# Tuning a minibinder against a palmitoyl-protein hydrolase

The surface this binder covers on its target, a palmitoyl-protein hydrolase, is a patchwork of loops and short helices, with acidic side chains scattered among aromatic and aliphatic ones. The 82-residue minibinder meets it mainly with two helices and its C-terminal tail.

Target sequence: MTIQTSKSLLPHLEIETGDDITASVIWLHGLGASGHDFEPLVPELKLPADIGVRFIFPHAPDMPVTINNGYVMPAWYDILDASIDRKVDANQLRASASAVKQLIGREIERGIASDRIVIAGFSQGGAVGYEAALTYDKPLAGLMAMSTYFATVDSIQPSDANKALPIHIYHGSHDPIVPESLGQKAFHSVQKMGHTAEFSRYPMEHTLCWEQVQDIARQLSQWLPSPSSGN

Starting binder: MEKSLTPEERVREKLKRVLFFYKPLNGLDPDDDDDEFEMEFEFEVNGRTHRVHARLRRGEVDVDLDPFTDDELRRMSIELAL

Predicted structure:
């Protein structure tokens, strides 16, 4: 048996919305969840069948989380202080981003054009999404950053390929876990970096509301147009 | 990897995770299983606001989900992201 070890790819769930797959969305869950967390969203997006999209939901590995008394749970990186915005393990965050990049590479090997690959991340998964998407060395379609923050903004070395990556930030105005101000700070930062960025806010806490689901579907349709469309 | 979770089971699991996460933010010791912690949740389903009271005690969630259809529960589980 030749070992192409599981260390090469995160375990993940795949859901396809059509027969001719021409696009992919890699969707990163939050702390303590799994790749199943956002699986029920896919049919609610009601994407046109002629845009065949492969959704990839990786599972974060189990690890002890310092602010939760060392309890072992799925996490992309350790959180070292009492709140998310205080201190994170940036080395673990970058390792998780590197693992996400391997999934991007596999989609390209499977025939998906890199500029038809979207990175989406919620909360802790969104912080990883910034690092993965902005440092990937082929152009991507966009980054959806949901209820999250730009943890590595001061150290990131963005690739030339994604210096103008479109970014859509979604945030709850009442979020007690990740205050909206962190999403606004991320928005300002990516604009200063030269990205086309959009910020959508909703009267909600740390969650995903149904207006946001509709906005996500519209954004995906804009970034992933039908491949046969001449218009 | 929970294969066969019903929509109700998904909502209960996610409520447990959310309550556990918010418990220390409300000043309770996360290690004290004897402490009961409860929250009221609002869901927007099919244009209607639903309020649901959920309690975490001894690692289990106590909540009345009987009024909701499977379709509504699936949508509620999406709103319980963390």
């Amino acid at each position: 048996m030749t070992i192409q070890t599981s260390k090469s790819l995160l375990p993940h769930l795949e859901i396809e919305t059509g027969d001719d797959i021409t696009a992919s969305v890699i969707w990163l869950h939050g702390l303590g969840a799994s790749g199943h967390d956002f699986e029920p969203l896919v049919p609610e997006l009601k994407l046109p069948a002629d845009i065949g999209v492969r959704f990839i939901f990786p599972h974060a590995p189990d690890m002890p989380v310092t602010i939760n008394n060392g309890y072992v749970m799925p996490a992309w990186y350790d959180i070292l202080d009492a709140s998310i915005d205080r201190k994170v393990d940036a080395n673990q965050l970058r390792a998780s981003a590197s693992a996400v990049k391997q999934l991007i590479g596999r989609e390209i090997e499977r025939g998906i054009a890199s500029d038809r690959i979207v990175i989406a991340g919620f909360s802790q998964g969104g912080a990883v999404g910034y690092e993965a998407a902005l440092t990937y060395d082929k152009p991507l379609a966009g980054l959806m950053a949901m209820s999250t923050y730009f943890a590595t903004v001061d150290s990131i070395q963005p690739s030339d390929a994604n210096k103008a990556l479109p970014i859509h930030i979604y945030h709850g105005s009442h979020d007690p876990i990740v205050p909206e101000s962190l999403g606004q700070k991320a928005f300002h930062s990516v604009q200063k970096m030269g990205h086309t960025a959009e910020f959508s806010r909703y009267p909600m806490e740390h969650t995903l509301c149904w207006e946001q689901v509709q906005d996500i579907a519209r954004q995906l349709s804009q970034w992933l147009p039908s491949p046969s469309s001449g218009n | 990897m929970e294969k066969s979770l019903t929509p109700e089971e998904r909502v209960r699991e996610k409520l447990k995770r959310v309550l556990f996460f918010y418990k220390p933010l409300n000043g309770l010791d996360p290690d004290d299983d004897d402490d009961e912690f409860e929250m009221e949740f609002e869901f927007e389903v099919n244009g209607r606001t639903h309020r649901v009271h959920a309690r975490l005690r001894r690692g289990e969630v106590d909540v009345d989900l009987d009024p909701f259809t499977d379709d509504e529960l699936r949508r509620m589980s999406i709103e319980l992201a963390l």

All structures and outcomes here are computed predictions, untested by experiment. Each round makes substitutions in the reference, the best design so far.

## Round 1: p.Asp31Pro + p.Glu79Asp

Binder Asp31 hydrogen-bonds to target Tyr71, and binder Glu79 to target Thr207 and Trp210. Could p.Asp31Pro + p.Glu79Asp boost predicted binding?

No, it is predicted to reduce binding. The variant has no reliable modelled placement, so contacts cannot explain the loss.

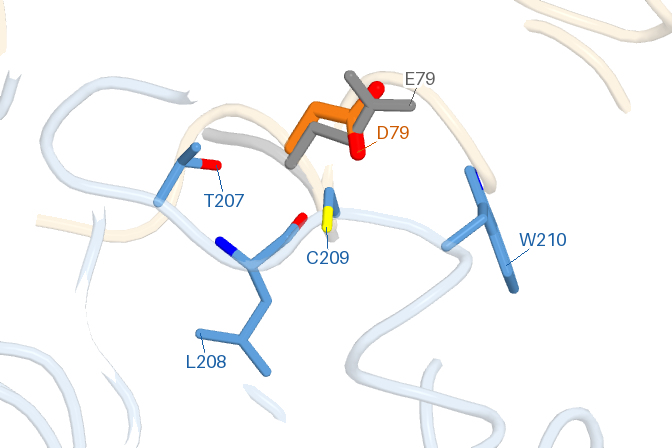
p.Glu79Asp near target Thr207 and Trp210, with the old side chain gray, the new one orange and target residues blue. Only one of the repeated predictions is pictured each time, with dashes for its possible hydrogen bonds; the description keeps to bonds found in a majority of the models.

## Round 2: p.Glu79Gly

Binder Glu79 bonds to target Thr207 through its backbone and also reaches Trp210. With p.Glu79Gly, does the binder fall behind the reference?

No, it is predicted to bind about as well, and the reference stays. The Trp210 bond goes while the backbone bond survives, suggesting that the glutamate side chain adds little.

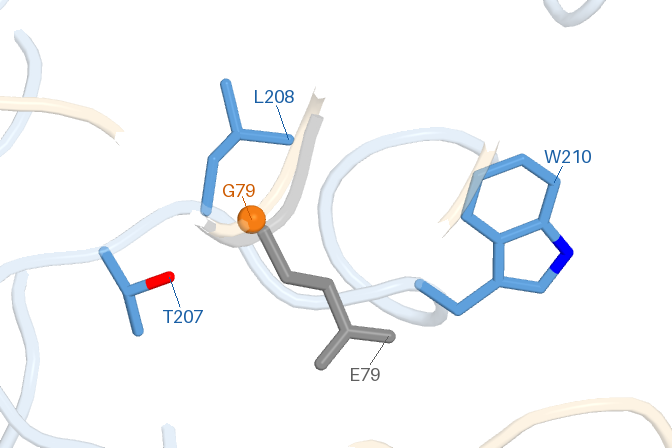
p.Glu79Gly near target Thr207, Leu208 and Trp210.

## Round 3: p.Asp31Phe

Binder Asp31, in a loop, hydrogen-bonds to target Tyr71. Suppose a colleague expects p.Asp31Phe to bind more poorly. Would you agree?

The prediction is stronger binding, and this becomes the reference. Phe31 rests against target Asn68, Asn69 and Tyr71, while binder Leu25 gains target Pro176. Burying a ring probably pays more than an exposed hydrogen bond.

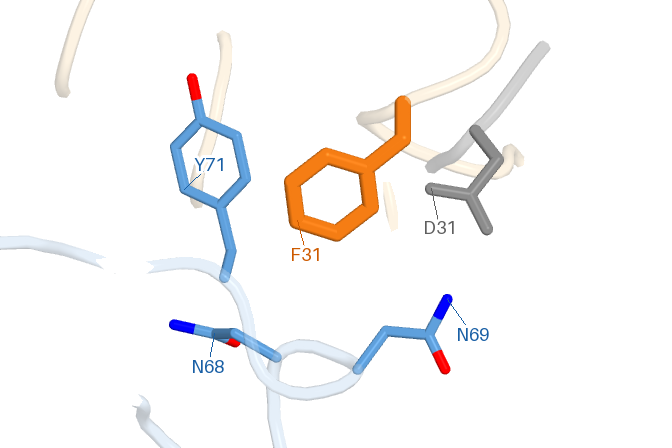
p.Asp31Phe beside target Asn68, Asn69 and Tyr71.

## Round 4: p.Arg12Gln + p.Leu25Arg

In the binder's first helix, Arg12 has no lasting target contact, while Leu25 lies against target Pro176 and Ile177. True or false: p.Arg12Gln + p.Leu25Arg weakens predicted binding?

True, predicted binding becomes much weaker. No dependable pose emerges. Charge on a nonpolar patch is a plausible cause, though this pair cannot establish it.

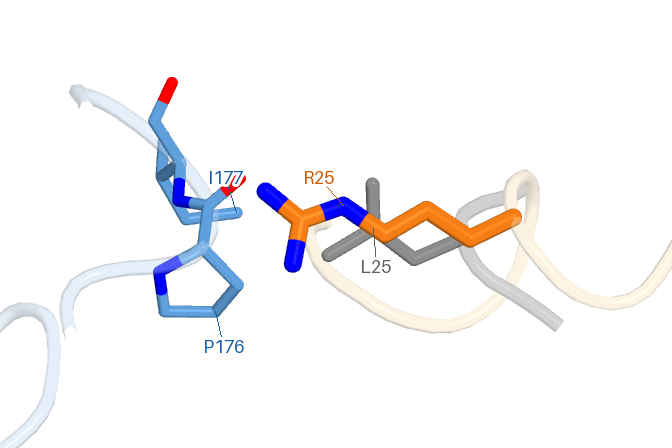
p.Leu25Arg near target Pro176 and Ile177, with the variant overlaid on the earlier pose.

## Round 5: p.Ala81Ile + p.Leu82Arg

In the binder's tail, Ala81 touches target Phe38, Phe122 and Thr207, and Leu82 touches His206. How does p.Ala81Ile + p.Leu82Arg affect computed binding strength?

Predicted strength decreases. Ile81 reaches target Asp37 and Leu208, but Arg82 only grazes the surface, and binder Tyr22 leaves target Pro176 and Ile177. The bulkier isoleucine may keep its neighbour from settling.

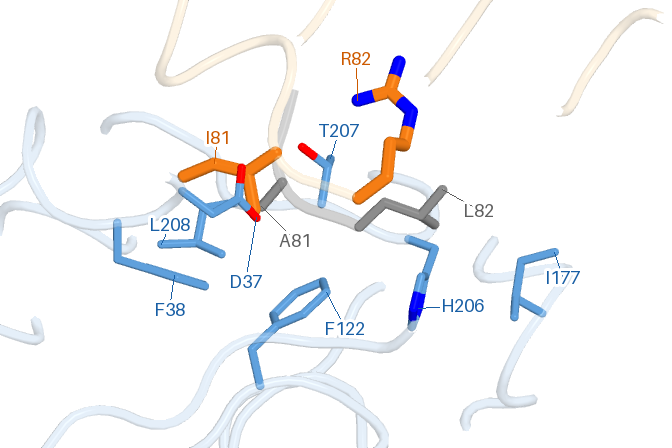
p.Ala81Ile + p.Leu82Arg among target Asp37, Phe38, Phe122 and His206.

## Round 6: p.Lys3Glu + p.Leu82Arg

Binder Lys3 makes a backbone hydrogen bond to target His36, and binder Leu82 leans on His206. Is p.Lys3Glu + p.Leu82Arg bad news for modelled binding?

No, the prediction is good news, and both substitutions enter the reference. Glu3 merely brushes His36, but Arg82, now beside alanine, hydrogen-bonds to target Gly30, Asp37 and His206 and lies against Phe122. That network probably anchors the tail, although neither substitution is tried alone.

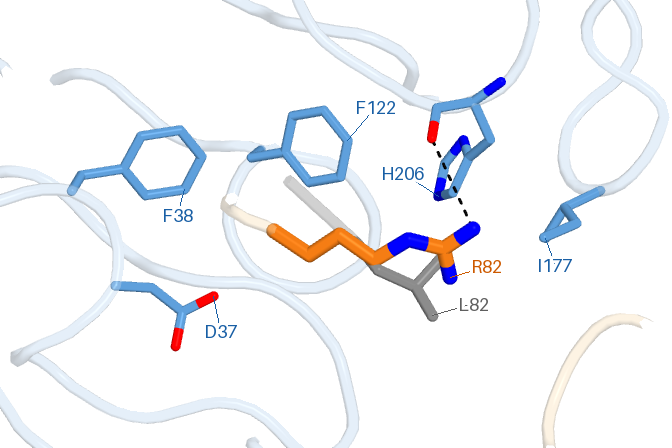
p.Leu82Arg near target Asp37, Phe122 and His206.

## Round 7: p.Tyr22Arg + p.Arg75Lys + p.Arg82Gln

Binder Tyr22 contacts target Pro176, Ile177 and Glu205. Binder Arg75 pairs with target Glu44 and touches Trp210, while Arg82 holds the tail network. Could p.Tyr22Arg + p.Arg75Lys + p.Arg82Gln strengthen predicted binding?

No, it is predicted to reduce binding sharply. Arg22 forms a salt bridge with Glu205, but Lys75 keeps only packing contacts and Gln82 loses the tail's hydrogen bonds. The new bridge apparently cannot offset the losses.

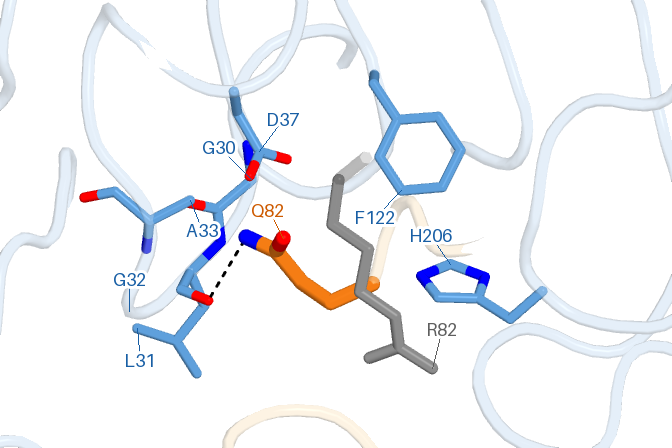
p.Arg82Gln near target Gly30, Asp37, Phe122 and His206.

## Round 8: p.Leu25Arg

Binder Leu25 covers target Pro176 and Ile177. With p.Leu25Arg alone, is the binder expected to hold less well than the reference?

Yes, far less well in the prediction. Arg25 finds no stable partner. These nonpolar target residues presumably reward burial by leucine and offer nothing to a charge.

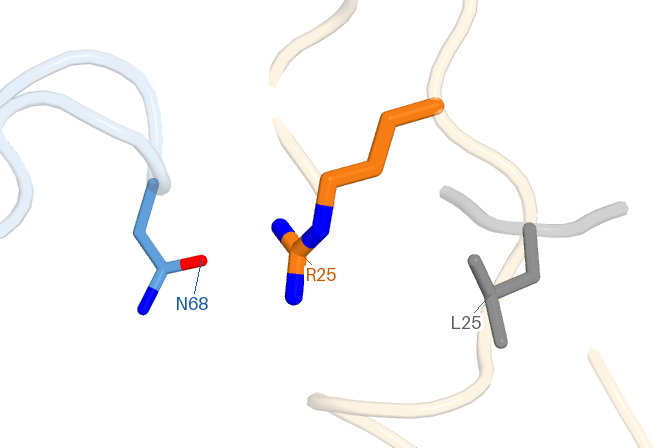
p.Leu25Arg near target Asn68, with the old binder overlaid on the new pose.

## Round 9: p.Glu3Asp + p.Phe31Glu + p.Arg82Leu

Binder Glu3 skims target His36, binder Phe31 sits by target Tyr71, and binder Arg82 bonds to target Gly30, Asp37 and His206. Is a colleague right to expect poorer binding from p.Glu3Asp + p.Phe31Glu + p.Arg82Leu?

Yes, predicted binding is much poorer. Asp3 settles against His36, but Glu31 scarcely reaches Tyr71, and Leu82 has only backbone bonds to target Ser123 and His206. Both the lost ring and the reduced network could contribute.

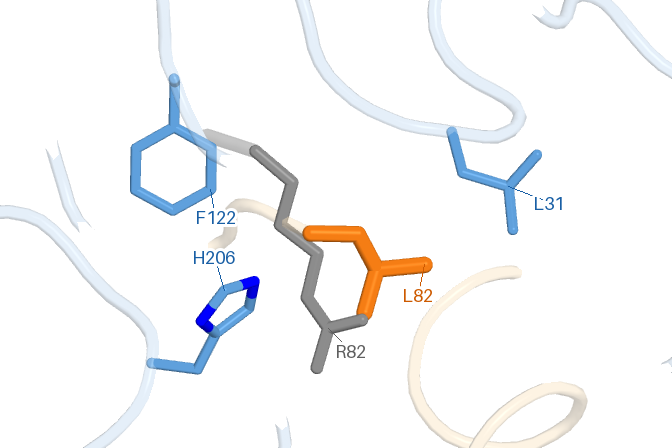
p.Arg82Leu near target Leu31, Phe122 and His206, with the old binder overlaid on the new pose.

## Round 10: p.Tyr22Arg

Binder Tyr22 lies over target Pro176 and Ile177 and hydrogen-bonds to Glu205. True or false: p.Tyr22Arg alone is predicted to make a weaker binder?

True, it is predicted to be far weaker. Arg22 holds no lasting contact, and binder Leu25 also leaves the patch. Tyrosine probably fits because it combines a ring for packing with a hydroxyl for the acid.

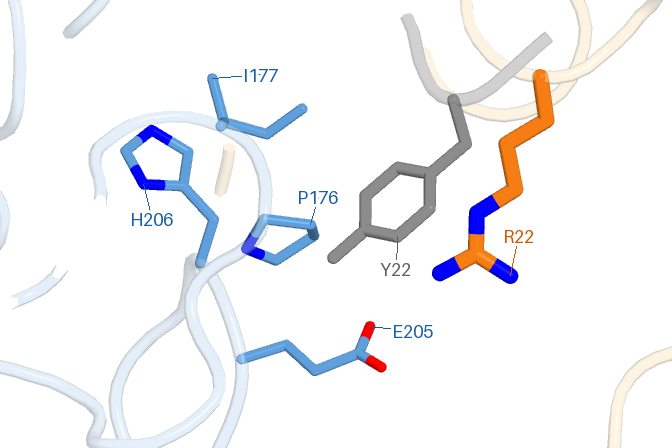
p.Tyr22Arg near target Pro176, Ile177 and Glu205.

## Round 11: p.Arg17Ile + p.Arg74Lys

Binder Arg17 touches target Ala33 and forms a salt bridge with Asp37, while binder Arg74 bridges to target Glu44. What does p.Arg17Ile + p.Arg74Lys do to computed binding strength?

Predicted strength drops steeply. Ile17 hardly meets the target and Lys74 loses its partner, although binder Lys14 now pairs with Asp37. Arginine's reach and broad charged tip may matter at either site.

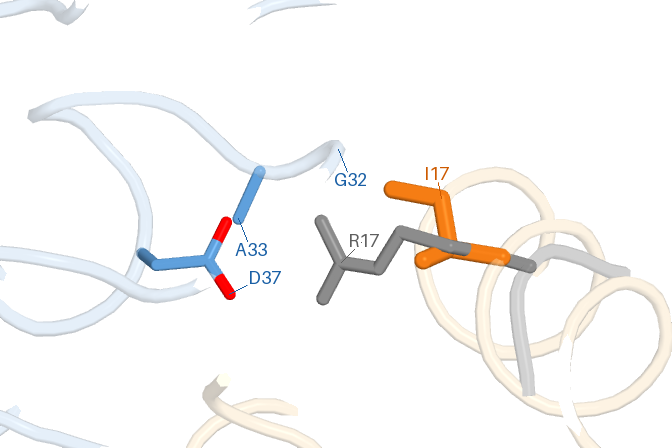
p.Arg17Ile near target Gly32, Ala33 and Asp37.

## Round 12: p.Arg17Ile + p.Glu44Val + p.Arg82Met

Binder Arg17 pairs with target Asp37, the binder's own Glu44, on a strand, touches target Trp210, and binder Arg82 secures the tail. Is p.Arg17Ile + p.Glu44Val + p.Arg82Met bad news?

Yes, binding is expected to weaken. Val44 makes a backbone bond to Trp210, and Met82 keeps the tail's backbone bonds but loses target Phe122 and the His206 hydrogen bond. Ile17 touches only target Ala33, so the missing salt bridge may share the blame.

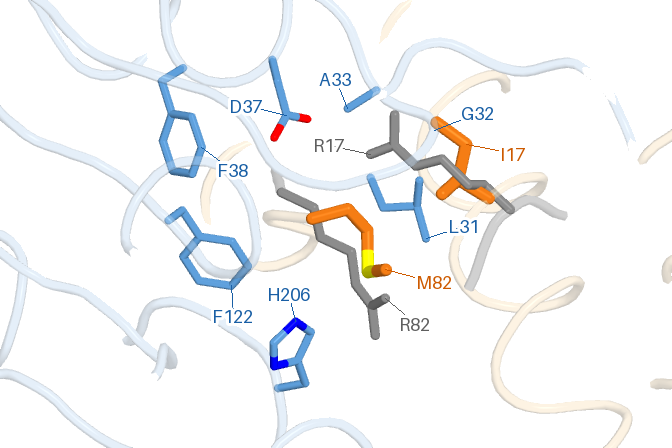
p.Arg82Met + p.Arg17Ile around target Ala33, Asp37, Phe122 and His206.

## Round 13: p.Leu25Arg + p.Phe31Glu + p.Glu79Gln

Binder Leu25, Phe31 and Glu79 meet the target around Pro176, Tyr71 and Trp210, respectively. Could p.Leu25Arg + p.Phe31Glu + p.Glu79Gln improve modelled binding?

No, it is predicted to lower binding. Arg25 only grazes target Ile67, Glu31 has no settled contact, and Gln79 keeps just the backbone bond to target Thr207. Lost nonpolar packing is the probable cost.

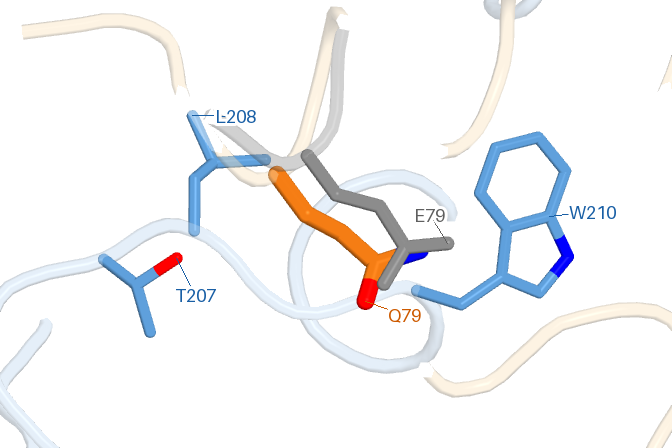
p.Glu79Gln near target Thr207, Leu208 and Trp210.

## Round 14: p.Arg74Tyr

Arg74, on the binder's second helix, forms a salt bridge with target Glu44. With p.Arg74Tyr, does computed binding fall below the reference?

Yes, far below in the prediction. Tyr74 rests on target Pro40, which seems poor compensation for the lost charge pair.

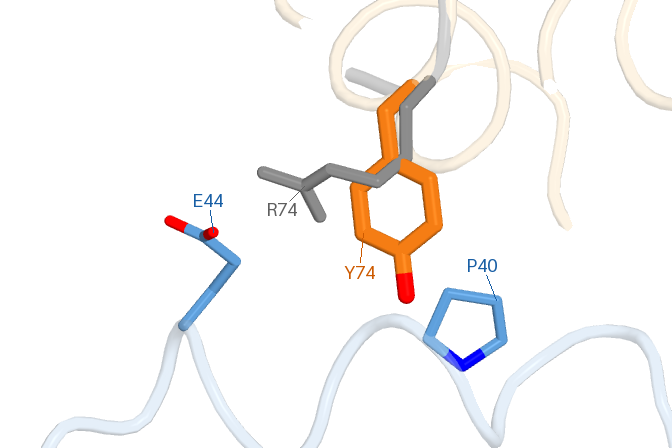
p.Arg74Tyr near target Pro40 and Glu44.

## Round 15: p.Lys14Arg + p.Glu44Gln + p.Ile78Leu

Binder Lys14 touches target Asp37, binder Glu44 touches target Trp210, and binder Ile78 nestles among target Pro40, Leu41 and Trp210. A colleague expects poorer binding from p.Lys14Arg + p.Glu44Gln + p.Ile78Leu. Do you?

Your colleague matches the prediction, and the loss is large. Arg14 keeps Asp37, but both Gln44 and Leu78 lose Trp210. Uncovering that ring may be the cost of these conservative-looking substitutions.

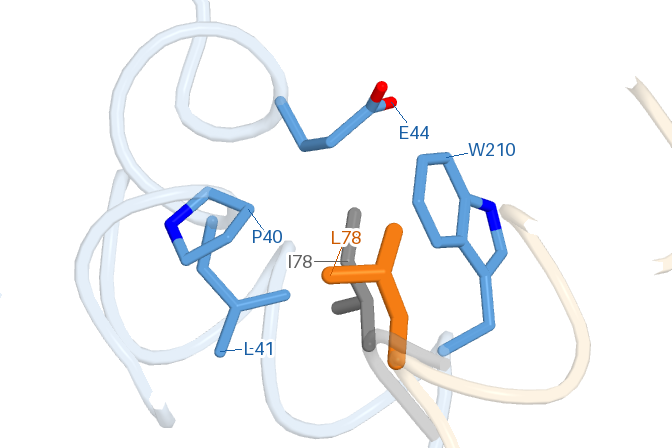
p.Ile78Leu among target Pro40, Leu41, Glu44 and Trp210.

## Round 16: p.Phe21Met + p.Arg75Lys + p.Glu79Leu

Binder Phe21 touches target Leu31 and Met73. Binder Arg75 pairs with target Glu44 and, like binder Glu79, contacts Trp210. True or false: p.Phe21Met + p.Arg75Lys + p.Glu79Leu weakens predicted binding?

False, predicted binding strengthens, and all three join the reference. Met21 moves to target Ile177 and His206, Lys75 keeps Trp210 without the salt bridge, and Leu79 covers Cys209 and Trp210. Better nonpolar packing may explain the gain, but no single substitution can claim it.

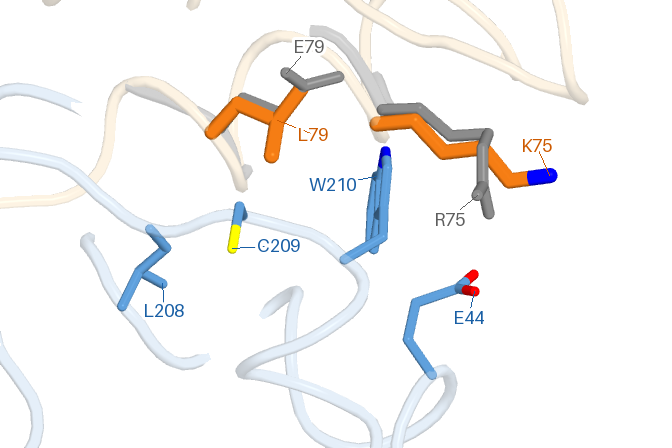
p.Glu79Leu + p.Arg75Lys near target Glu44, Cys209 and Trp210.

## Round 17: p.Phe31Leu + p.Ile78Leu + p.Arg82Phe

Binder Phe31 touches target Asn68 and Tyr71, binder Ile78 meets target Pro40, Leu41 and Trp210, and binder Arg82 holds the tail network. How does p.Phe31Leu + p.Ile78Leu + p.Arg82Phe change modelled binding strength?

Predicted strength falls greatly. The binder shifts position, its Leu31 keeps only Tyr71, and Phe82 loses target Asp37, Phe122 and His206. Leu78 retains its contacts, so the other two substitutions are likelier causes.

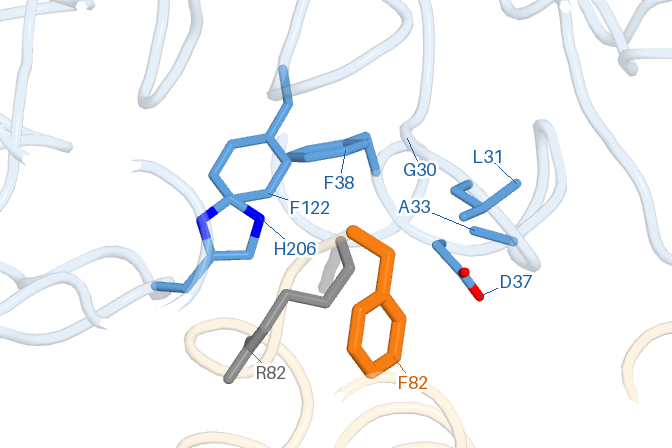
p.Arg82Phe near target Gly30, Ala33, Asp37 and His206.

## What this target wants from a binder

The best design comes from round 16 and carries p.Lys3Glu + p.Phe21Met + p.Asp31Phe + p.Arg75Lys + p.Glu79Leu + p.Leu82Arg. It is predicted to bind far better than the start, with a confidently modelled interface.

Final binder: MEESLTPEERVREKLKRVLFMYKPLNGLDPFDDDDEFEMEFEFEVNGRTHRVHARLRRGEVDVDLDPFTDDELRKMSILLAR

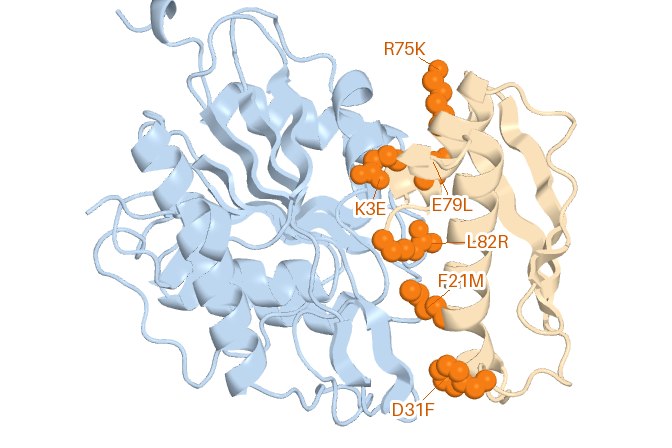
The final complex, with the target pale blue, the binder pale orange and side chains that differ from the start as orange spheres.

The predictions favor nonpolar cover at three sites: binder Tyr22 and Leu25 over target Pro176 and Ile177, binder Phe31 against target Tyr71, and binder Ile78 and Leu79 around target Trp210. They also favor arginine at binder position 74, facing target Glu44, and probably at 17, facing target Asp37. The tail does best with a small Ala81 beside Arg82.

Support is clearest for positions 22, 25, 31 and 74, each changed alone. The predictions argue against arginine at 22 or 25, an acid at 31, and trading the salt bridge at 74 for an aromatic ring.